Mutations in a minibinder against SPRY domain-containing protein 7

The target was SPRY domain-containing protein 7 from Rhabditida, possibly a single domain of it.

Target sequence: MCSAARFLLFFTILMSPPFLGKDVVILKEGERICGTGAALGTLPIAQNKAYFQVNVQQSGVWGIGLGNAHASLDTVPLSRDFWGIRDNGDMVANGAIVGKLNKIIAEGDAIGVCYDHVELKFQVNGEWAEPSITGIKGPVYPIVYVDDSAILDVKFRRFTSDLPTGYGEILAEQTLL

Starting binder: MTKEEKLIDAIRKFENELRIVKEDVLDDIGDKGKLSDDLAGKMKRLFDRYIKRIREMIEEVKQ

Predicted complex (target, then binder):
């Protein structure tokens, strides 16, 4: 019961209804996101080096990164309270476009989201992309958004690429009884 | 991309989205025994929004 129950709890905590936009559709046991809006993780990233993966199943309007507790969940594309990359390669830092990713992301690509509390970095199919996003302050949570038929699979386990050295999967469990 | 090409691309994406949603929803119904009212409402709004977008693109092509 422990391992299976802990995986189910992890899933519920990160991708549960209170943290979903009204028109966000969640499928495939919580992994797949479509519709219109954002999905915000339920726990802030507290570990030293955190990693999660997002697979682009179908192109459209999307964003991948980190959000704070104030991020809009019903109106996309996100800008304020969001640090990440958009489908067009724009890199957003809390309301400002601060750069352009040096890799083109296509359908079928796997995006690694890598955060160490100093910089937010991305991998495309296991390869580092530039630039990073710095200056992120306060509690931040995994966040993705979709619109215009975009379909994303968010993976917190069972990645399709090796994790970067020193990075670990997001810790959802807390020490209890 | 021309307006016509954008419309065809949007329709292709909508067809694929419908296929994926149908398969995933049928799997969920098999596991849970029925479609929840919340999921049904969200799916209705998703389809309505996309149909509206396609209609708007058709009108743009006519111009």
């Amino acid at each position: 019961m422990c391992s299976a129950a802990r995986f189910l709890l992890f899933f519920t905590i990160l991708m549960s209804p209170p943290f979903l936009g009204k028109d966000v559709v969640i499928l495939k046991e919580g992994e797949r996101i479509c519709g219109t809006g954002a999905a915000l993780g339920t726990l802030p990233i507290a570990q030293n080096k955190a990693y999660f993966q997002v697979n682009v199943q179908q192109s459209g309007v999307w964003g991948i990164g980190l959000g704070n507790a104030h991020a809009s969940l019903d109106t996309v594309p996100l800008s304020r309270d969001f640090w990440g990359i958009r489908d067009n390669g724009d890199m957003v830092a809390n309301g400002a476009i601060v750069g352009k990713l040096n890799k083109i992301i296509a359908e079928g690509d796997a995006i690694g989201v890598c955060y160490d509390h100093v910089e937010l970095k991305f991998q495309v199919n296991g390869e580092w992309a530039e630039p990073s996003i710095t200056g992120i302050k306060g509690p931040v949570y995994p966040i993705v958004y979709v619109d215009d038929s975009a379909i994303l699979d968010v993976k917190f386990r069972r990645f399709t690429s090796d994790l970067p050295t020193g990075y670990g999967e997001i810790l959802a469990e807390q020490t209890l009884l | 991309m021309t307006k016509e090409e954008k419309l065809i691309d949007a329709i292709r994406k909508f067809e694929n989205e419908l296929r994926i949603v149908k398969e995933d929803v049928l799997d969920d119904i098999g596991d849970k025994g029925k479609l929840s009212d919340d999921l049904a409402g969200k799916m209705k709004r998703l389809f309505d929004r996309y149909i509206k977008r396609i209609r708007e693109m058709i009108e743009e092509v006519k111009q």

All structures and outcomes here were computed, and none was measured in an experiment.

The first mutant carried K13S and was predicted to bind worse than the starting binder, which served as the reference until a mutant bettered it. K13, on the binder's first helix, had lain against target Q58, with a backbone hydrogen bond to that residue and a hydrogen bond to target S59. The serine mutant could not be placed reliably, but so short a side chain probably lacked the reach to cover this patch.

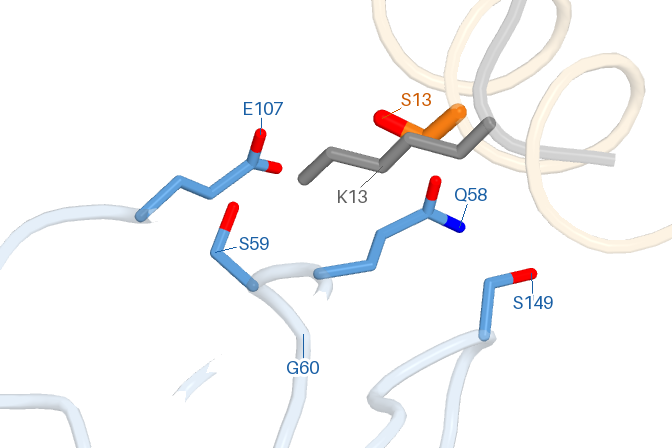
K13S near target Q58 and S59, with the old side chain in gray, the new one in orange and target residues in blue. Each close-up shows one of several predicted models, with close polar atoms joined by dashes; a bond that most other predictions lack is treated as absent in the text.

In silico, R53H, on the second helix, lowered affinity. The arginine had rested on target D148 and formed a salt bridge with it. Histidine is shorter and mostly uncharged, so loss of that pairing was a plausible cause, although the mutant's pose was too uncertain to confirm it.

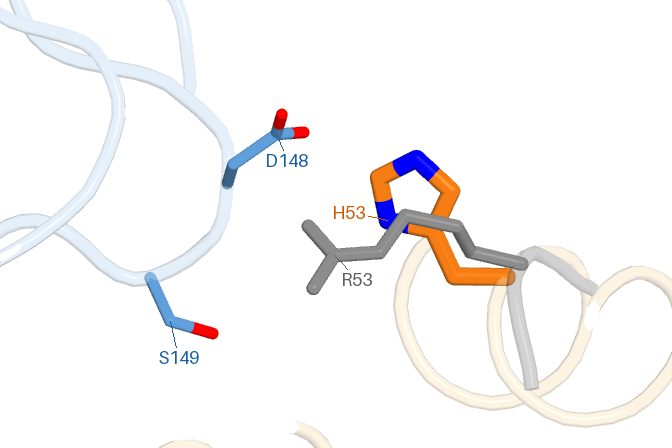
R53H beside target D148 and S149.

With R12E, on the first helix, predicted binding was comparable, and the reference stayed. Neither side chain held a steady contact with the target, which may be why reversing the charge mattered so little. Binder D31 was no longer close to the like-charged target E29, with no evident benefit.

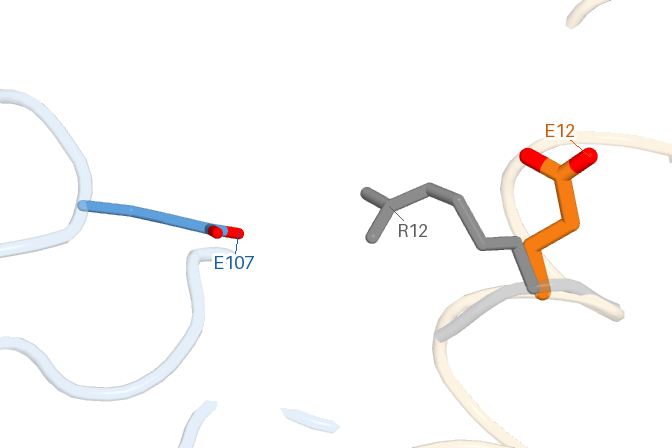
R12E and target E107.

The binder bearing D24W, also on the first helix, was modelled to engage the target about as tightly as the reference, and was not kept. The aspartate had touched target L27 and formed a salt bridge with target R32, whereas tryptophan lay across target V25 and L27. Neighbouring contacts shifted too: binder I20 moved from target R32 to L27, and binder V21 lost its hold on that leucine. New nonpolar contact seemed roughly to repay what was given up.

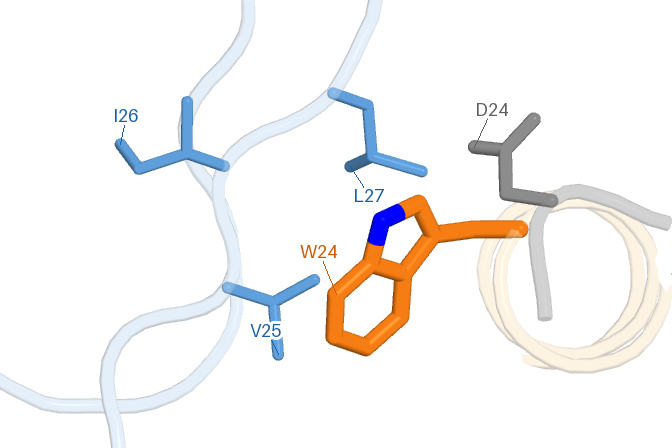
D24W with target V25, I26 and L27, the old binder laid onto the new pose.

Following V25L, on the first helix, the target was predicted to be bound about as well as before. The binder's valine had only grazed target L27, and the longer leucine settled against it. That extra contact apparently counted for little, and the valine stayed.

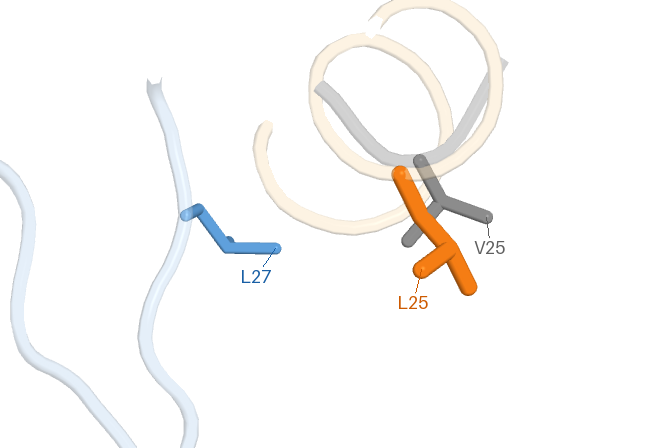
Binder V25L next to target L27.

Together, V25W and K42F lowered the computed affinity. Binder V25 had made only its glancing contact, while K42, on the second helix, had hydrogen-bonded to the backbone of target V24. No dependable pose emerged. A phenylalanine side chain cannot make that bond, and tryptophan may have been too bulky, but the effects could not be separated.

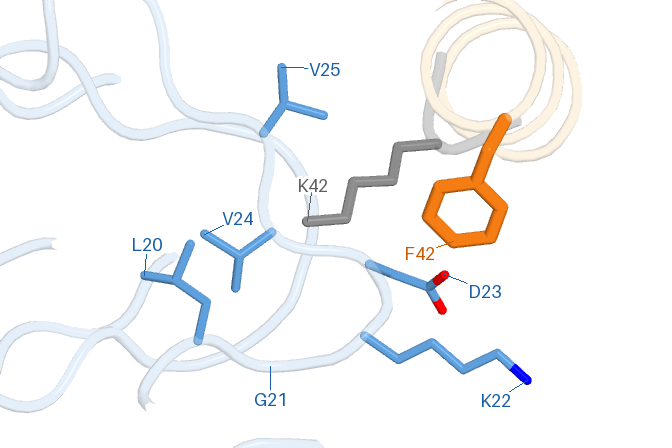
K42F near target L20 through V25, the mutant laid onto the earlier design's pose.

When E17Y and R53N were made together, expected binding was comparable, and neither was carried forward. E17, on the first helix, had hydrogen-bonded to target S149 and leaned on it and on target I151. Tyrosine instead lay against target C34 and I151 and bonded to the backbone of target G35. The asparagine gave up the arginine's hold on target D148, while binder R12 gained a salt bridge with target E107 and binder K42 and M43 met target V25. These gains and losses may have cancelled.

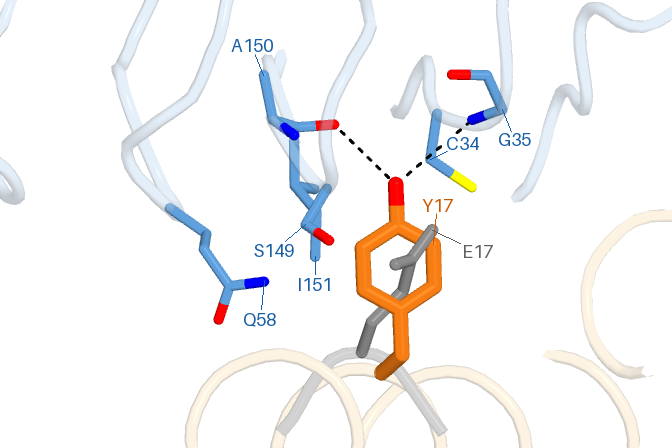
E17Y among target C34, G35, S149 and I151.

The mutant bearing R45K and L46F, both on the second helix, was predicted to engage the target far less tightly than the reference. Binder R45 had bonded to the backbone of target K22 and paired with target D23, and binder L46 had sat against target V25. The mutant's placement was uncertain. Lysine offers fewer hydrogen-bonding directions than arginine, and a rigid ring might not fit where leucine did, so either or both could have been responsible.

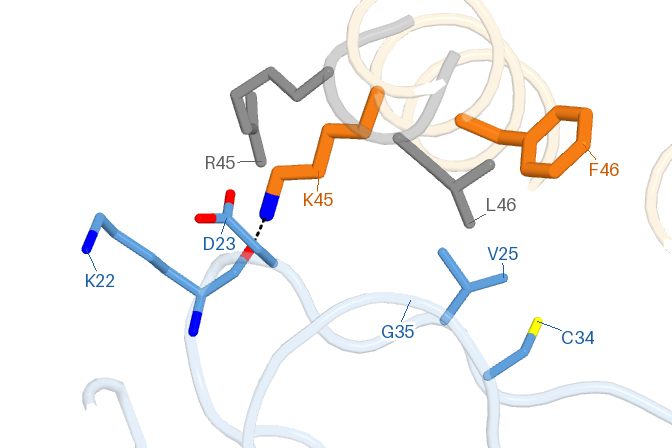
R45K and L46F with target K22, D23, V25, C34 and G35.

After N16I, on the first helix, the target was expected to be bound worse. The asparagine had lain against target Q58 and hydrogen-bonded to it. The new contacts could not be read with confidence, but isoleucine has no polar group to offer a glutamine amide, which suggested that the bond was useful.

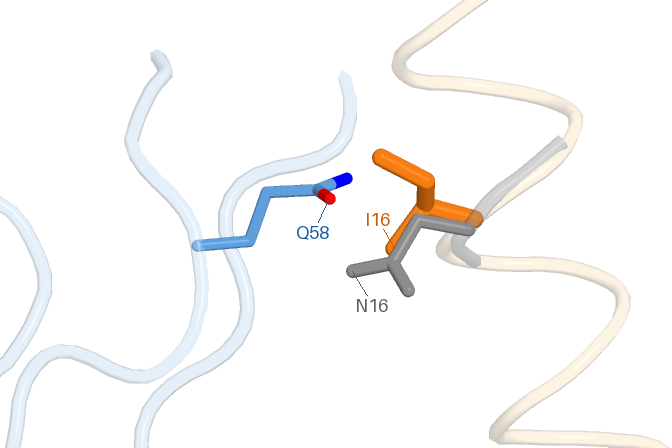
N16I beside target Q58.

In silico, K42R raised affinity greatly, and this mutant became the reference. Where lysine had bonded only to the backbone of target V24, arginine bonded to the backbones of target G21, K22 and V24 and lay along target L20 and K22. Its flat guanidinium group can donate hydrogen bonds in several directions at once, which probably suited the carbonyls exposed where this target loop ran into a strand.

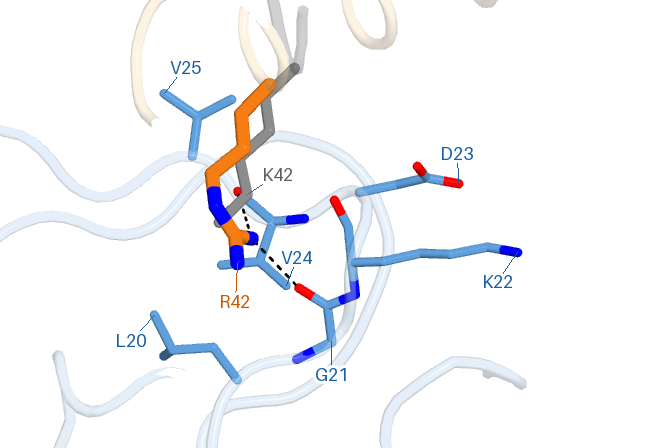
K42R against target L20, G21, K22 and V24.

With V21Y added on the first helix, predicted binding was far poorer. The valine had touched target L27, and tyrosine kept that contact while also reaching target C34. Binder R42 slipped off target L20, but the contacts alone did not explain so large a drop. The ring may have been too big for the space.

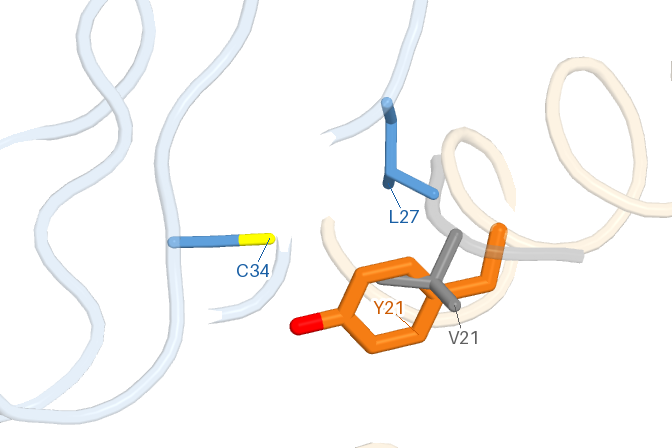
V21Y with target L27 and C34.

The binder bearing K13R and M43I was modelled to engage the target more tightly, and it became the reference, with R42 retained. Arginine preserved the lysine's packing and backbone hydrogen bond with target Q58 and added a bond to the backbone of target D148. On the second helix, isoleucine only brushed target V25, as methionine had. The contacts pointed toward position 13, but neither mutation was tested alone, so the gain belonged to the pair.

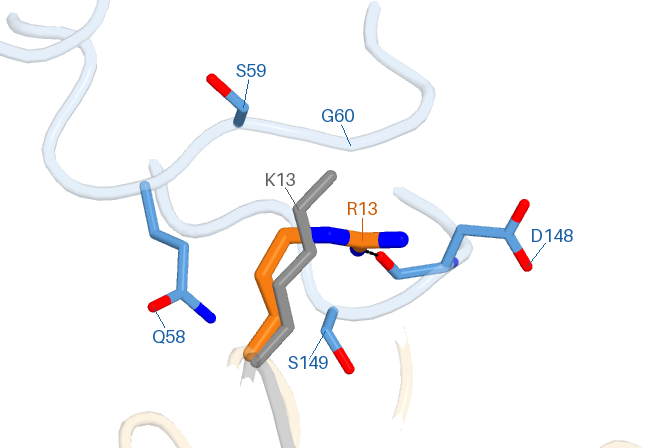
K13R near target Q58, S59 and D148.

Following Y50R, on the second helix, the target was predicted to be bound better, and the mutation joined the reference. Tyrosine had made no lasting contact. Arginine formed a salt bridge with target D147, rested on target D148, and hydrogen-bonded to target S149 and the backbone of target G35. Binder R53 lost its bonds to target D148 and S149, so the new arginine seemed to take over this acidic loop from a better position. Packing also spread, with binder I20, I43 and L46 meeting target I151, V25 and C34, respectively.

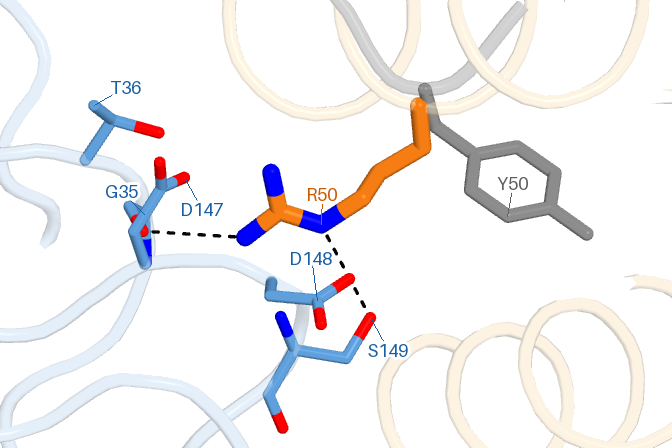
Y50R among target G35, D147, D148 and S149.

The combination of E17Q and D24I sharply lowered the computed affinity. Binder E17 had bonded to target S149, and binder D24 had paired with target R32 while touching target L27 and K28. The mutant gave no trustworthy pose. Both mutations removed a negative charge, but D24W had earlier shed the same salt bridge without a net penalty, so that loss alone was not a secure explanation.

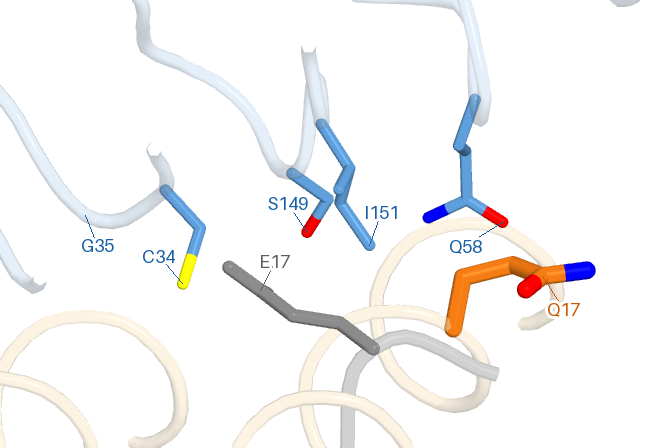
E17Q near target S149 and I151, the mutant laid onto the earlier design's pose.

When D28I was made on the first helix, expected binding was far poorer. The aspartate had no persistent partner on the target, and the mutant could not be positioned with confidence, so the contacts left this result unexplained. An indirect effect on the binder's own structure or charge was possible.

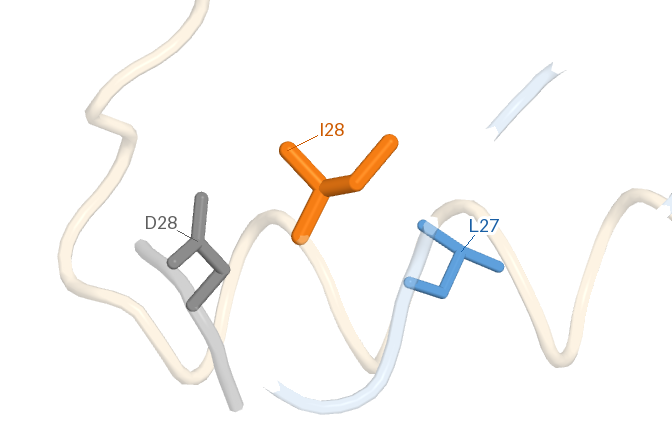
Binder D28I and target L27.

The mutant bearing R13W and D24I was predicted to hold the target far less tightly than the reference. In that reference, binder R13 lay on target Q58 and engaged target D148 through both a backbone bond and a salt bridge, while binder D24 paired with target R32. The new arrangement was unresolved, but neither replacement could form a salt bridge. D24I had now appeared in two heavily penalized pairs, though never alone, so its share remained unknown.

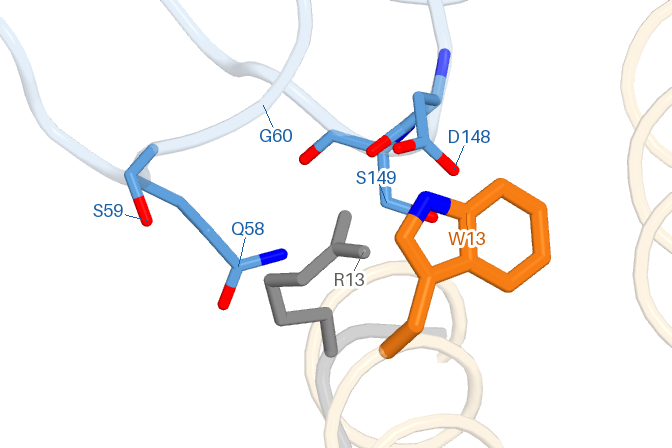
R13W near target Q58 and D148, the mutant laid onto the earlier design's pose.

After R42L, the target was expected to be bound worse. Leucine touched target D23 but made none of the arginine's bonds to the backbones of target G21, K22 and V24, and binder I43 came away from target V25. Taken with the lysine and phenylalanine variants, this suggested that the site rewarded hydrogen-bond donors more than nonpolar bulk.

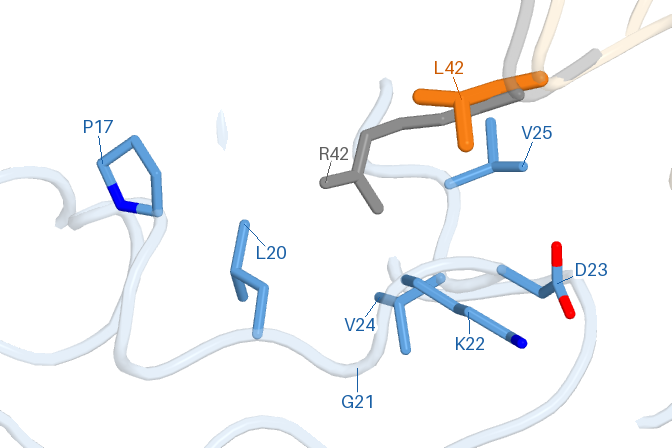
R42L with target G21, K22, D23 and V24.

In silico, I20V, on the first helix, left affinity about unchanged, and the isoleucine stayed. Valine rested on target R32 and I151 just as isoleucine had, and binder N16 gained packing against target Q58. The smaller branched side chain was apparently enough here.

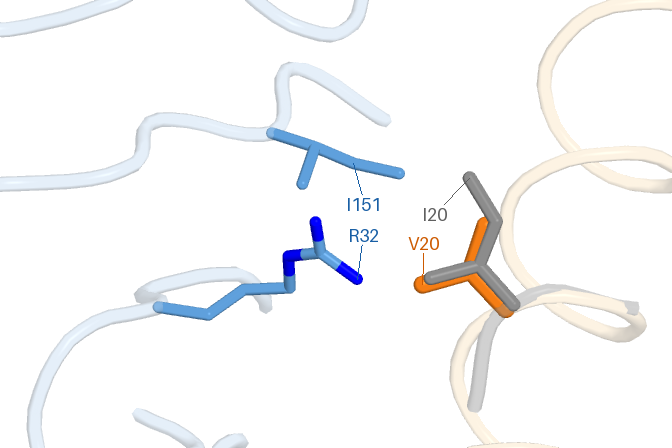
I20V beside target R32 and I151.

With R13P, predicted binding was poorer. The backbone hydrogen bond to target Q58 survived, but the packing on that residue and the bonds to target D148 were gone, and binder R50 no longer lay on that aspartate. New bonds from binder D28 to the backbones of target K28 and E29 evidently did not compensate. As with serine, lost reach was a likely cause, and proline may also have strained the helix.

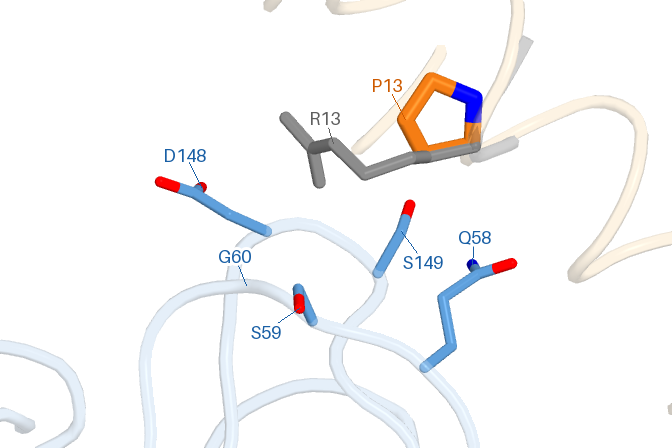
R13P near target Q58, S59 and D148.

The best design overall carried K13R, K42R, M43I and Y50R, and was predicted to bind far better than the starting binder, with a confidently modelled interface.

Final binder: MTKEEKLIDAIRRFENELRIVKEDVLDDIGDKGKLSDDLAGRIKRLFDRRIKRIREMIEEVKQ

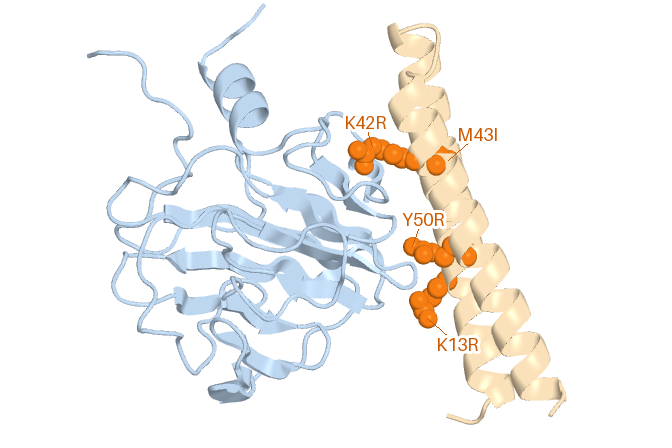
The whole final complex, with the target in pale blue, the binder in pale orange and the side chains that differ from the start as orange spheres.

For this target, the predictions favored long, positively charged hydrogen-bond donors directed at its loops. Arginine suited binder position 42, against the backbone of target G21, K22 and V24, and position 50, at the acidic loop around target D147. Arginine at position 13, introduced alongside I43, spanned target Q58 and D148. The favored design also kept binder R45 and R49 paired with target D23, a polar N16 and E17 facing target Q58 and S149, and an acidic D24 opposite target R32. Between these, modest aliphatic side chains at binder positions 20, 21, 43 and 46 covered the strand surface formed by target V25, L27, C34 and I151.

The predictions disfavored serine or proline at binder position 13, nonpolar replacements at 16 and 42, tyrosine at 21 and isoleucine at 28, as well as R45K with L46F and both pairs containing D24I. Extra nonpolar contact from D24W or V25L was tolerated but brought no predicted gain, whereas every improvement came with an arginine making new hydrogen bonds to the target's backbone.